TolA is a cell envelope protein of the Enterobacteriaceae that helps keep the outer membrane intact. The site considered here consists of a helix and a neighboring β-strand, and the binder is a miniprotein of 80 residues. All structures and outcomes below are computed, not measured.

Target sequence: MFAPSLGNLGSPTFPPEHSKIVVYAAQIRNAIVAEMYEPDAYKGKTCSIRIYLQPDGSVNSATAKEGDAKLCKAAISAITRAKIPAAPDNETYQRVKNAALDFRL

Starting binder: EEARRRLYGDNVEFDPDGRSRQRPFEVEGRTVTRLAPGFLLFEDDGVLFIVFWSYDPDASEAEARARARRLAREIIEALQ

The binder's fourth strand pairs with target residues N98 to R104, while its sheet, loops and first helix meet the target helix around V22 to V33. Each design is compared with the parent sequence, meaning the best one so far.

## Design 1: S54T

Binder S54 sits just past the pairing strand, against target L105. S54T has a neutral predicted influence on binding. Threonine keeps both the hydroxyl and the L105 contact, and its extra methyl seems to add little. The parent stays.

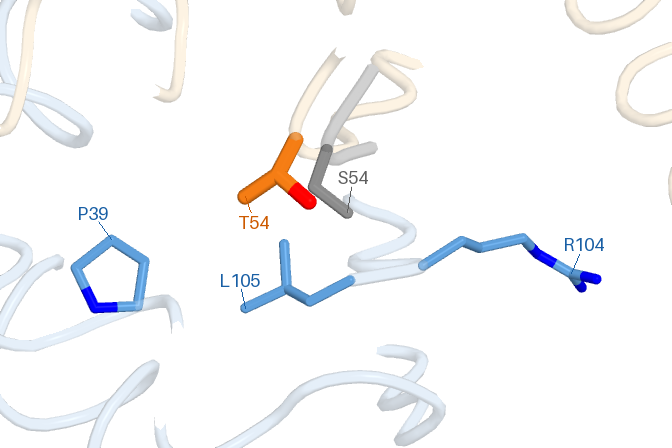
S54T near target P39, R104 and L105, with the old side chain gray, the new one orange and target residues blue. These views use one predicted model apiece and draw its polar contacts as dashes; the text counts only contacts that most of the models share.

## Design 2: F14Y

The binder's F14 lies in a loop over target V22, V23 and A26. The computed call on F14Y is neutral. Tyrosine keeps the valines and trades A26 for target S19, apparently an even exchange, and it is not kept.

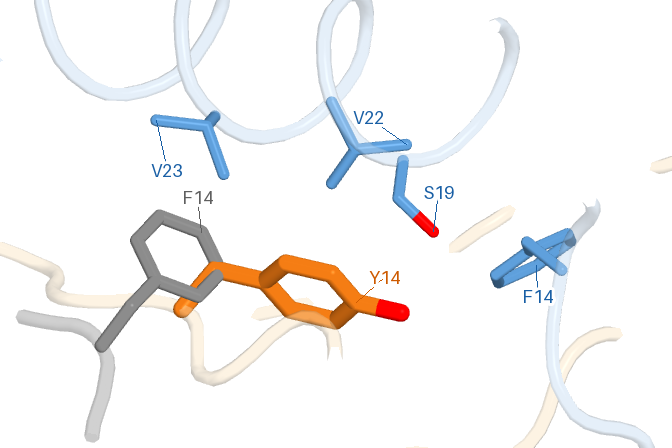
F14Y with target F14, S19, V22 and V23, the old binder overlaid on the new pose.

## Design 3: A3M

A3, in the binder's first helix, only grazes target P39. Think of A3M as a neutral change for predicted binding. Methionine finds no lasting contact, so its added hydrophobic surface probably goes unused. Alanine stays.

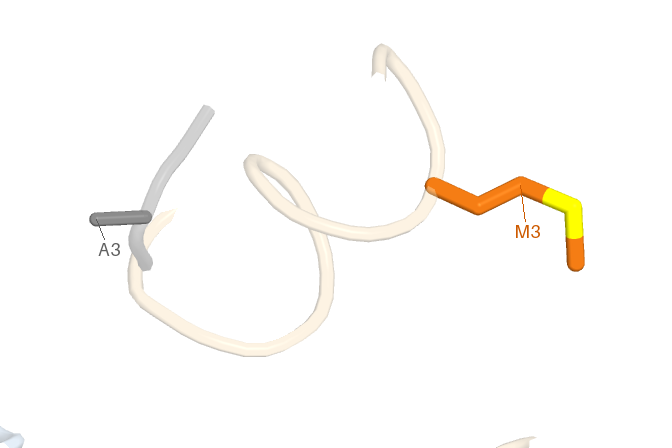
A3M, with the old binder overlaid on the new pose and no target residue near enough to draw.

## Design 4: D10I, L35F and F42I

Binder loop residue D10 hydrogen-bonds through its backbone to target R29. In the sheet, L35 rests on target V22 and F42 brushes target F14. What D10I, L35F and F42I do together is sharply reduce predicted binding.

F35 still meets V22, but I10 loses the hydrogen bond and I42 has no stable partner. The binder shifts, and its N11 and V12 let go of target N30. A disturbed loop may be responsible, though no single change can be blamed. All are dropped.

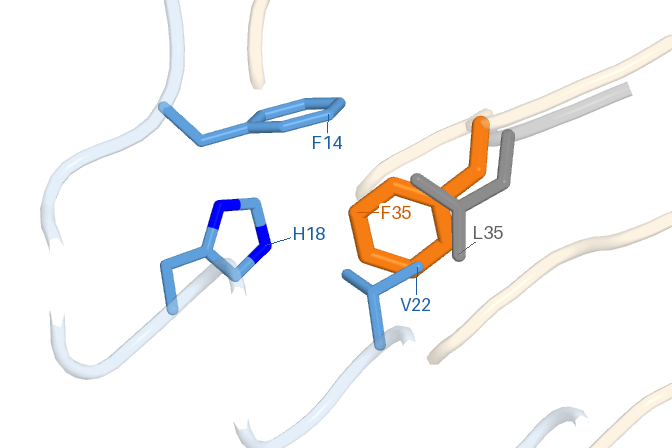
L35F with target F14, H18 and V22, the old binder overlaid on the new pose.

## Design 5: V12L, G46D and V51S

In the binder's loops, V12 touches target A26 and bonds through its backbone to N30, while G46 skims target N98. V51, on the pairing strand, lies against target D102. After V12L, G46D and V51S, predicted affinity falls far below the parent's.

S51 gains a hydrogen bond to D102, but L12 disengages, the binder moves, and its F14 leaves target V22 and V23. The new polar contact probably cannot repay the lost hydrophobic packing. The parent stands.

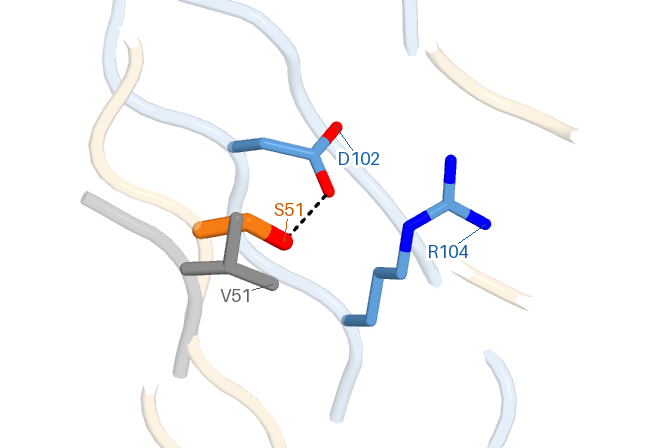
V51S beside target D102 and R104.

## Design 6: R4N, R19L and F39Y

Binder R4, in the first helix, contacts target V33 and A34 and bonds to the V33 backbone. Loop residue R19 hardly reaches target E17, and F39, on the third strand, covers target A26 and R29. The predicted call on R4N, R19L and F39Y: reduced binding.

Y39 adds hydrogen bonds to the backbone of target A25 and A26, but neither N4 nor L19 holds a contact, and the binder shifts. Losing the arginine or accommodating the hydroxyl could each be costly. None is carried forward.

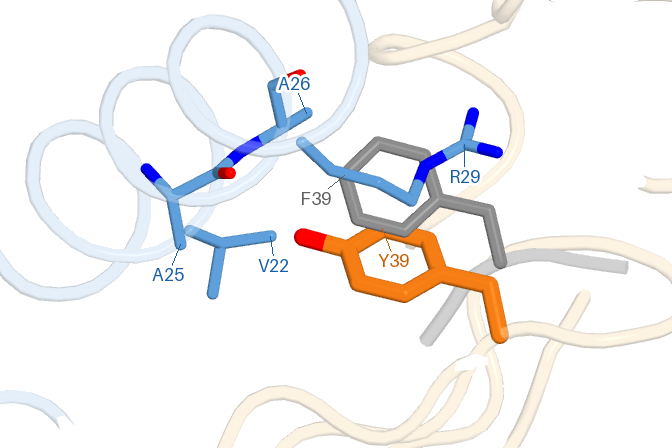
F39Y with target V22, A25, A26 and R29.

## Design 7: F52V

Binder F52 pairs its backbone with target D102 and R104 and nestles against R29, I32, V33 and F103. F52V, within the pairing strand, has a neutral influence on modelled binding.

Valine keeps the backbone bonds and the F103 contact but no longer reaches the helix. New contacts may compensate: binder I50, S54 and L71 pick up interactions with target R29, L105 and R104, respectively. The parent retains phenylalanine.

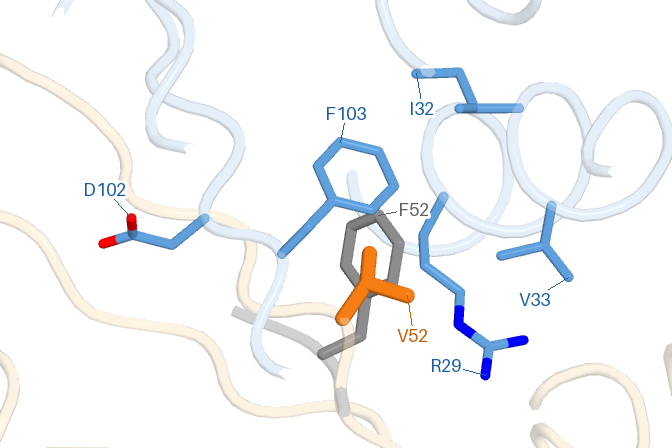
F52V among target R29, I32, V33, D102 and F103.

## Design 8: V47I, L48P and F52R

All three positions lie on the pairing strand. V47 touches target R50, A99 and A100; L48 touches target F14 and V96 and pairs with N98 and A100; F52 bridges the target's strand and helix. Evaluated together, V47I, L48P and F52R get a strongly unfavorable prediction and are discarded.

No reliable bound arrangement emerges, so any reason is an inference from chemistry. Proline lacks the backbone NH used in strand pairing, and arginine would put a charge near target I32 and V33.

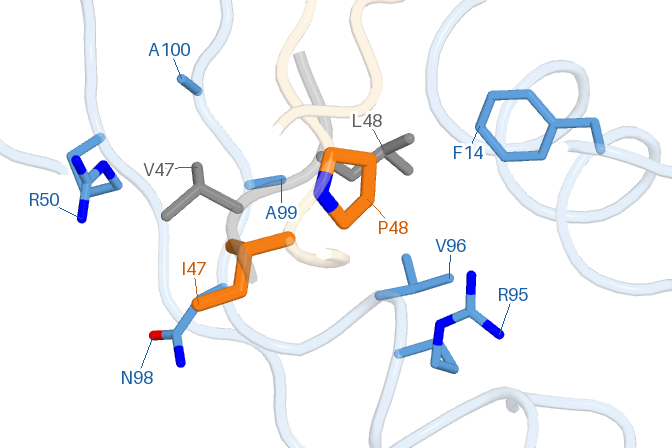
L48P and V47I overlaid on the earlier pose, with target F14, R50, R95, V96, N98, A99 and A100.

## Design 9: S20I

Binder S20 is a loop residue with no consistent target contact. Think of S20I as an upgrade to predicted binding.

Isoleucine settles on target V22 and V23, probably covering hydrophobic helix surface that a small, polar serine cannot. Binder Q22, P24 and T33 also gain contacts around target T13 and F14, while binder Y8 and V12 lose hydrogen bonds. S20I joins the parent sequence.

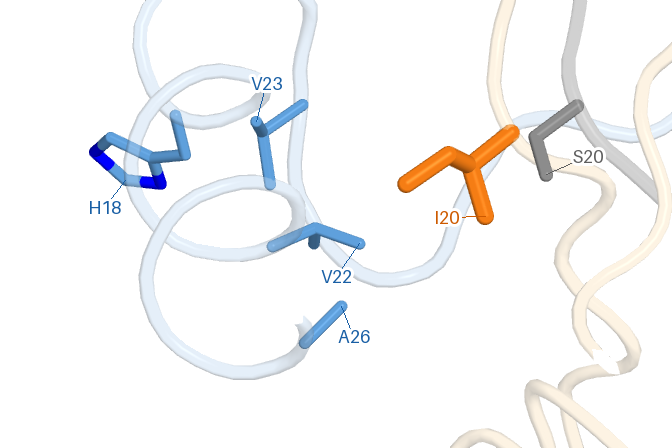
S20I with target H18, V22, V23 and A26.

## Design 10: F49H

F49, on the binder's pairing strand, leans on target A100. What F49H does, basically, is leave predicted binding as it was. Histidine makes the same contact, suggesting that a smaller, more polar ring serves equally well. The parent is unchanged.

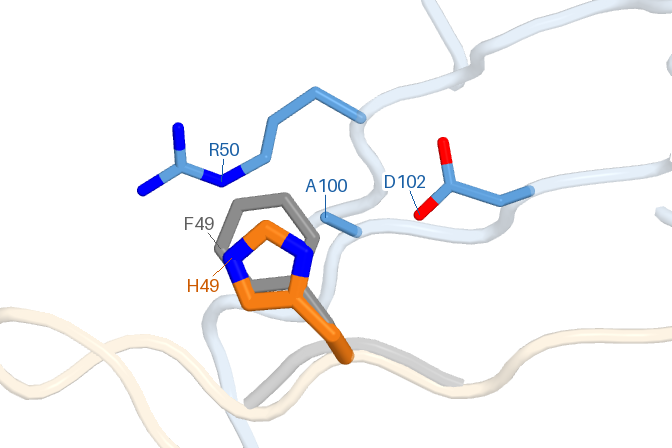
F49H beside target R50, A100 and D102.

## Design 11: N11H, E43K and I50K

In this parent, loop residue N11 hydrogen-bonds to target R29, and E43, on the third strand, forms a salt bridge with target R95. Binder I50 pairs with target A100 and D102 and fits against A25, I28 and L101. Following N11H, E43K and I50K, expected affinity decreases steeply.

The binder can no longer be placed with confidence. Plausibly, K43 repels R95 and K50 forces a charge into a hydrophobic groove, but their effects cannot be separated. The set is dropped.

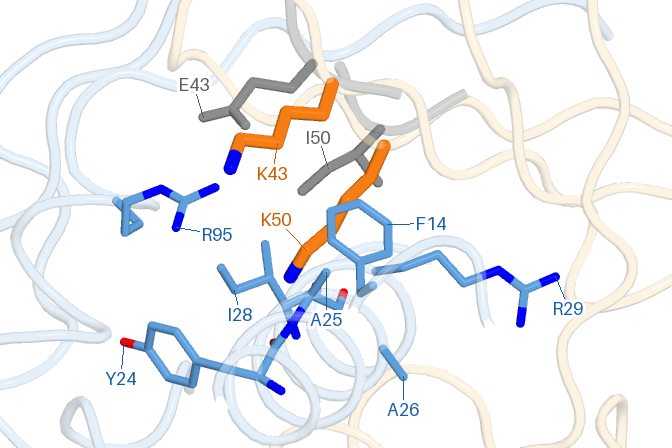
I50K and E43K overlaid on the earlier pose, with target F14, Y24, A25, A26, I28, R29 and R95.

## Design 12: P24I

P24, on the binder's first strand, touches target T13. Predicted call for P24I: little effect on binding. Isoleucine loses that contact, and binder T31 and T33 release target T13 and F14, which suggests that this target loop contributes little. Proline stays.

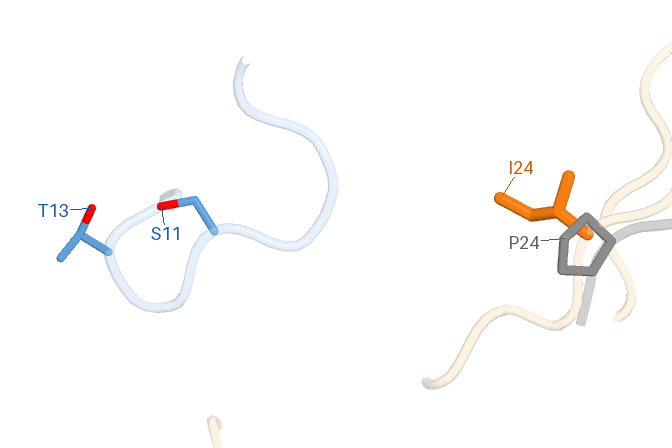
P24I near target S11 and T13.

## Design 13: L48Y, F49H and L71T

Binder L48 now touches target V96 and pairs with A100, which binder F49 also contacts. L71, in the binder's second helix, meets target R104. Together, L48Y, F49H and L71T are predicted to favor binding.

Y48 preserves the pairing, reaches target I21 and R95, and hydrogen-bonds to R95. H49 bonds to target D102, and T71 stays on R104. Rings with polar groups seem to suit these charged neighbors. F49H alone is neutral, so the gain likely needs at least one of the other changes. All three enter the parent.

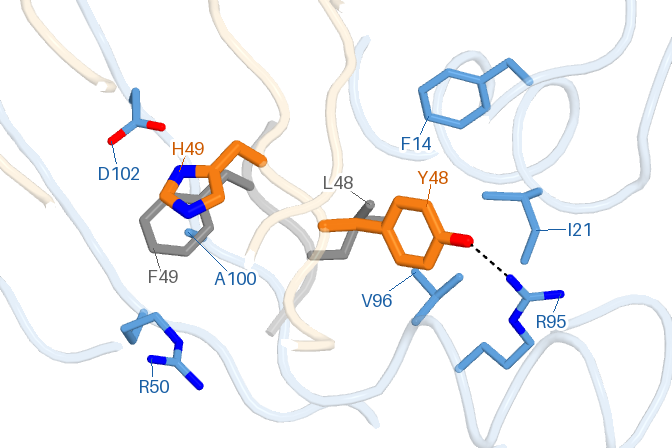
L48Y and F49H with target F14, I21, R50, R95, V96, A100 and D102.

## Design 14: Q22M

Binder loop residue Q22 rests against target V22. Evaluated for its effect on binding, Q22M gets a neutral prediction. Methionine touches the same valine and nothing new, perhaps because the two side chains have similar reach. It is not adopted.

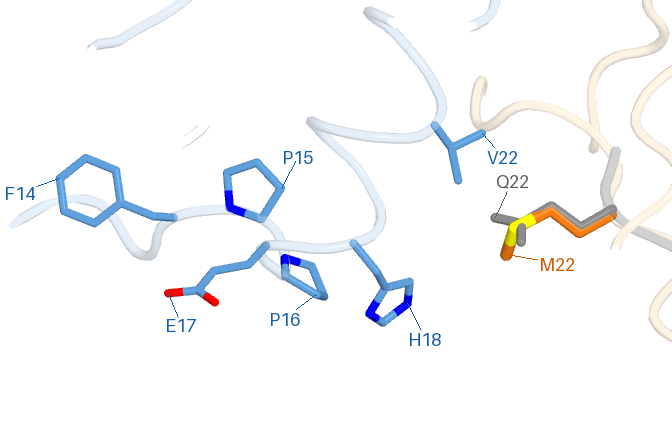
Q22M with target F14, P15, P16, E17, H18 and V22.

## Design 15: G29F

The binder's G29 sits in a loop without any regular target contact. Think of G29F as a predicted downgrade to binding.

The binder shifts, and phenylalanine finds no partner either, so contacts do not explain the result. The loop may need a backbone shape that glycine adopts more easily. Glycine stays.

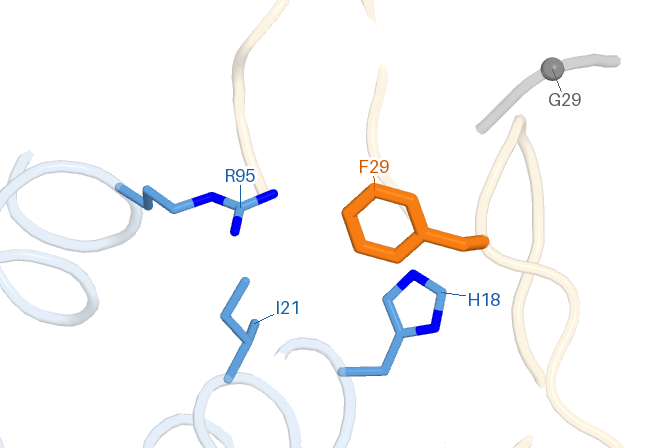
G29F with target H18, I21 and R95, the old binder overlaid on the new pose.

## Design 16: W53A

W53 ends the binder's pairing strand and, in this parent, only brushes target R29, R104 and L105. What W53A does is boost predicted binding.

Alanine makes equally faint contact, but the binder repositions. Its S54 now pairs with the backbone of target R104 and rests on L105, while its V51 leaves target D102 and gains a backbone hydrogen bond to R29. Removing a bulky, underused ring may let the strands pair further along. W53A is carried forward.

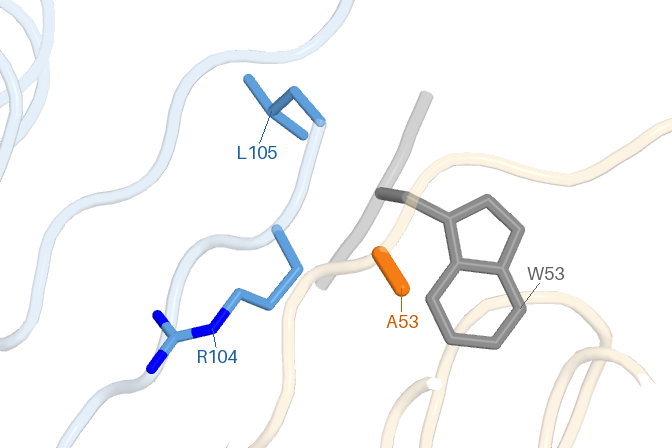
W53A beside target R104 and L105.

## Design 17: Y8L

Y8, in the binder's first helix, now only grazes target N30. Following Y8L, predicted affinity is maintained. Leucine contacts target V33, M36, P39 and L105, a good chemical match, and the contacts do not explain why no gain follows. The parent keeps tyrosine.

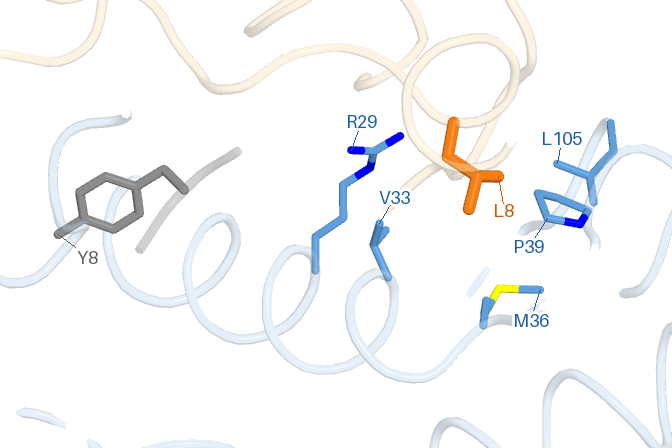
Y8L with target R29, V33, M36, P39 and L105, the old binder overlaid on the new pose.

## Design 18: F39E

Binder F39 still lies across target A26 and R29. The predicted call on F39E: weaker binding.

Glutamate forms a salt bridge with R29 but gives up A26. The binder shifts, its I20 leaves target V22, and its V51 loses the bond to R29. An exposed charge pair seems a poor substitute for the ring's packing, and the parent keeps phenylalanine.

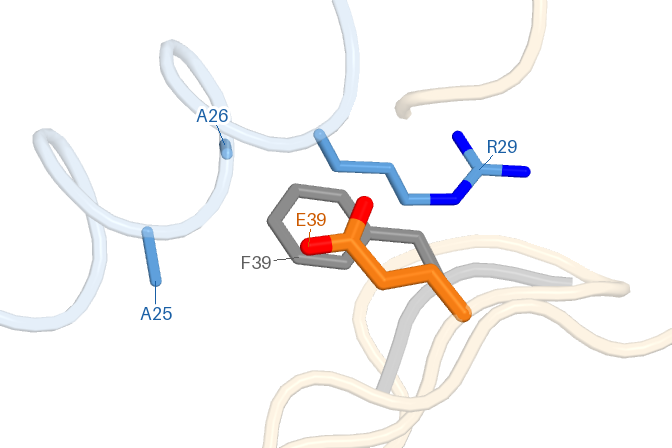
F39E with target A25, A26 and R29.

## What TolA wants from a binder

The best design carries S20I, L48Y, F49H, W53A and L71T. It ranks far above the start in predicted binding, with a confidently modelled interface.

Its sequence: EEARRRLYGDNVEFDPDGRIRQRPFEVEGRTVTRLAPGFLLFEDDGVYHIVFASYDPDASEAEARARARRTAREIIEALQ

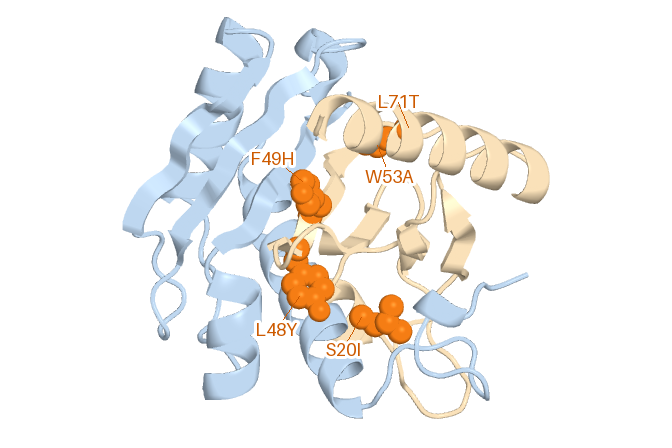
The whole final complex, with the target pale blue, the binder pale orange and side chains that differ from the start as orange spheres.

The predictions favor a binder whose residues 48 to 54 pair with the backbone of target A100 to R104. Along that stretch, hydrophobic I50 fills the groove between the target's helix and strand, position 52 accepts phenylalanine or valine, and position 53 does better with alanine than tryptophan. Polar rings at 48 and 49 complement target R95 and D102, although their benefit appears only as a group with L71T.

Over the target helix, the predictions favor nonpolar side chains: binder I20 on target V22 and V23, and binder F39 on target A26 and R29, supported by binder L35 and L41. They argue against glutamate at 39 and phenylalanine in place of the binder's G29. With less certainty, because the changes come in groups, they also discourage proline in the pairing strand, positive charges at 43, 50 or 52, and disturbing the binder loop at 10 to 12.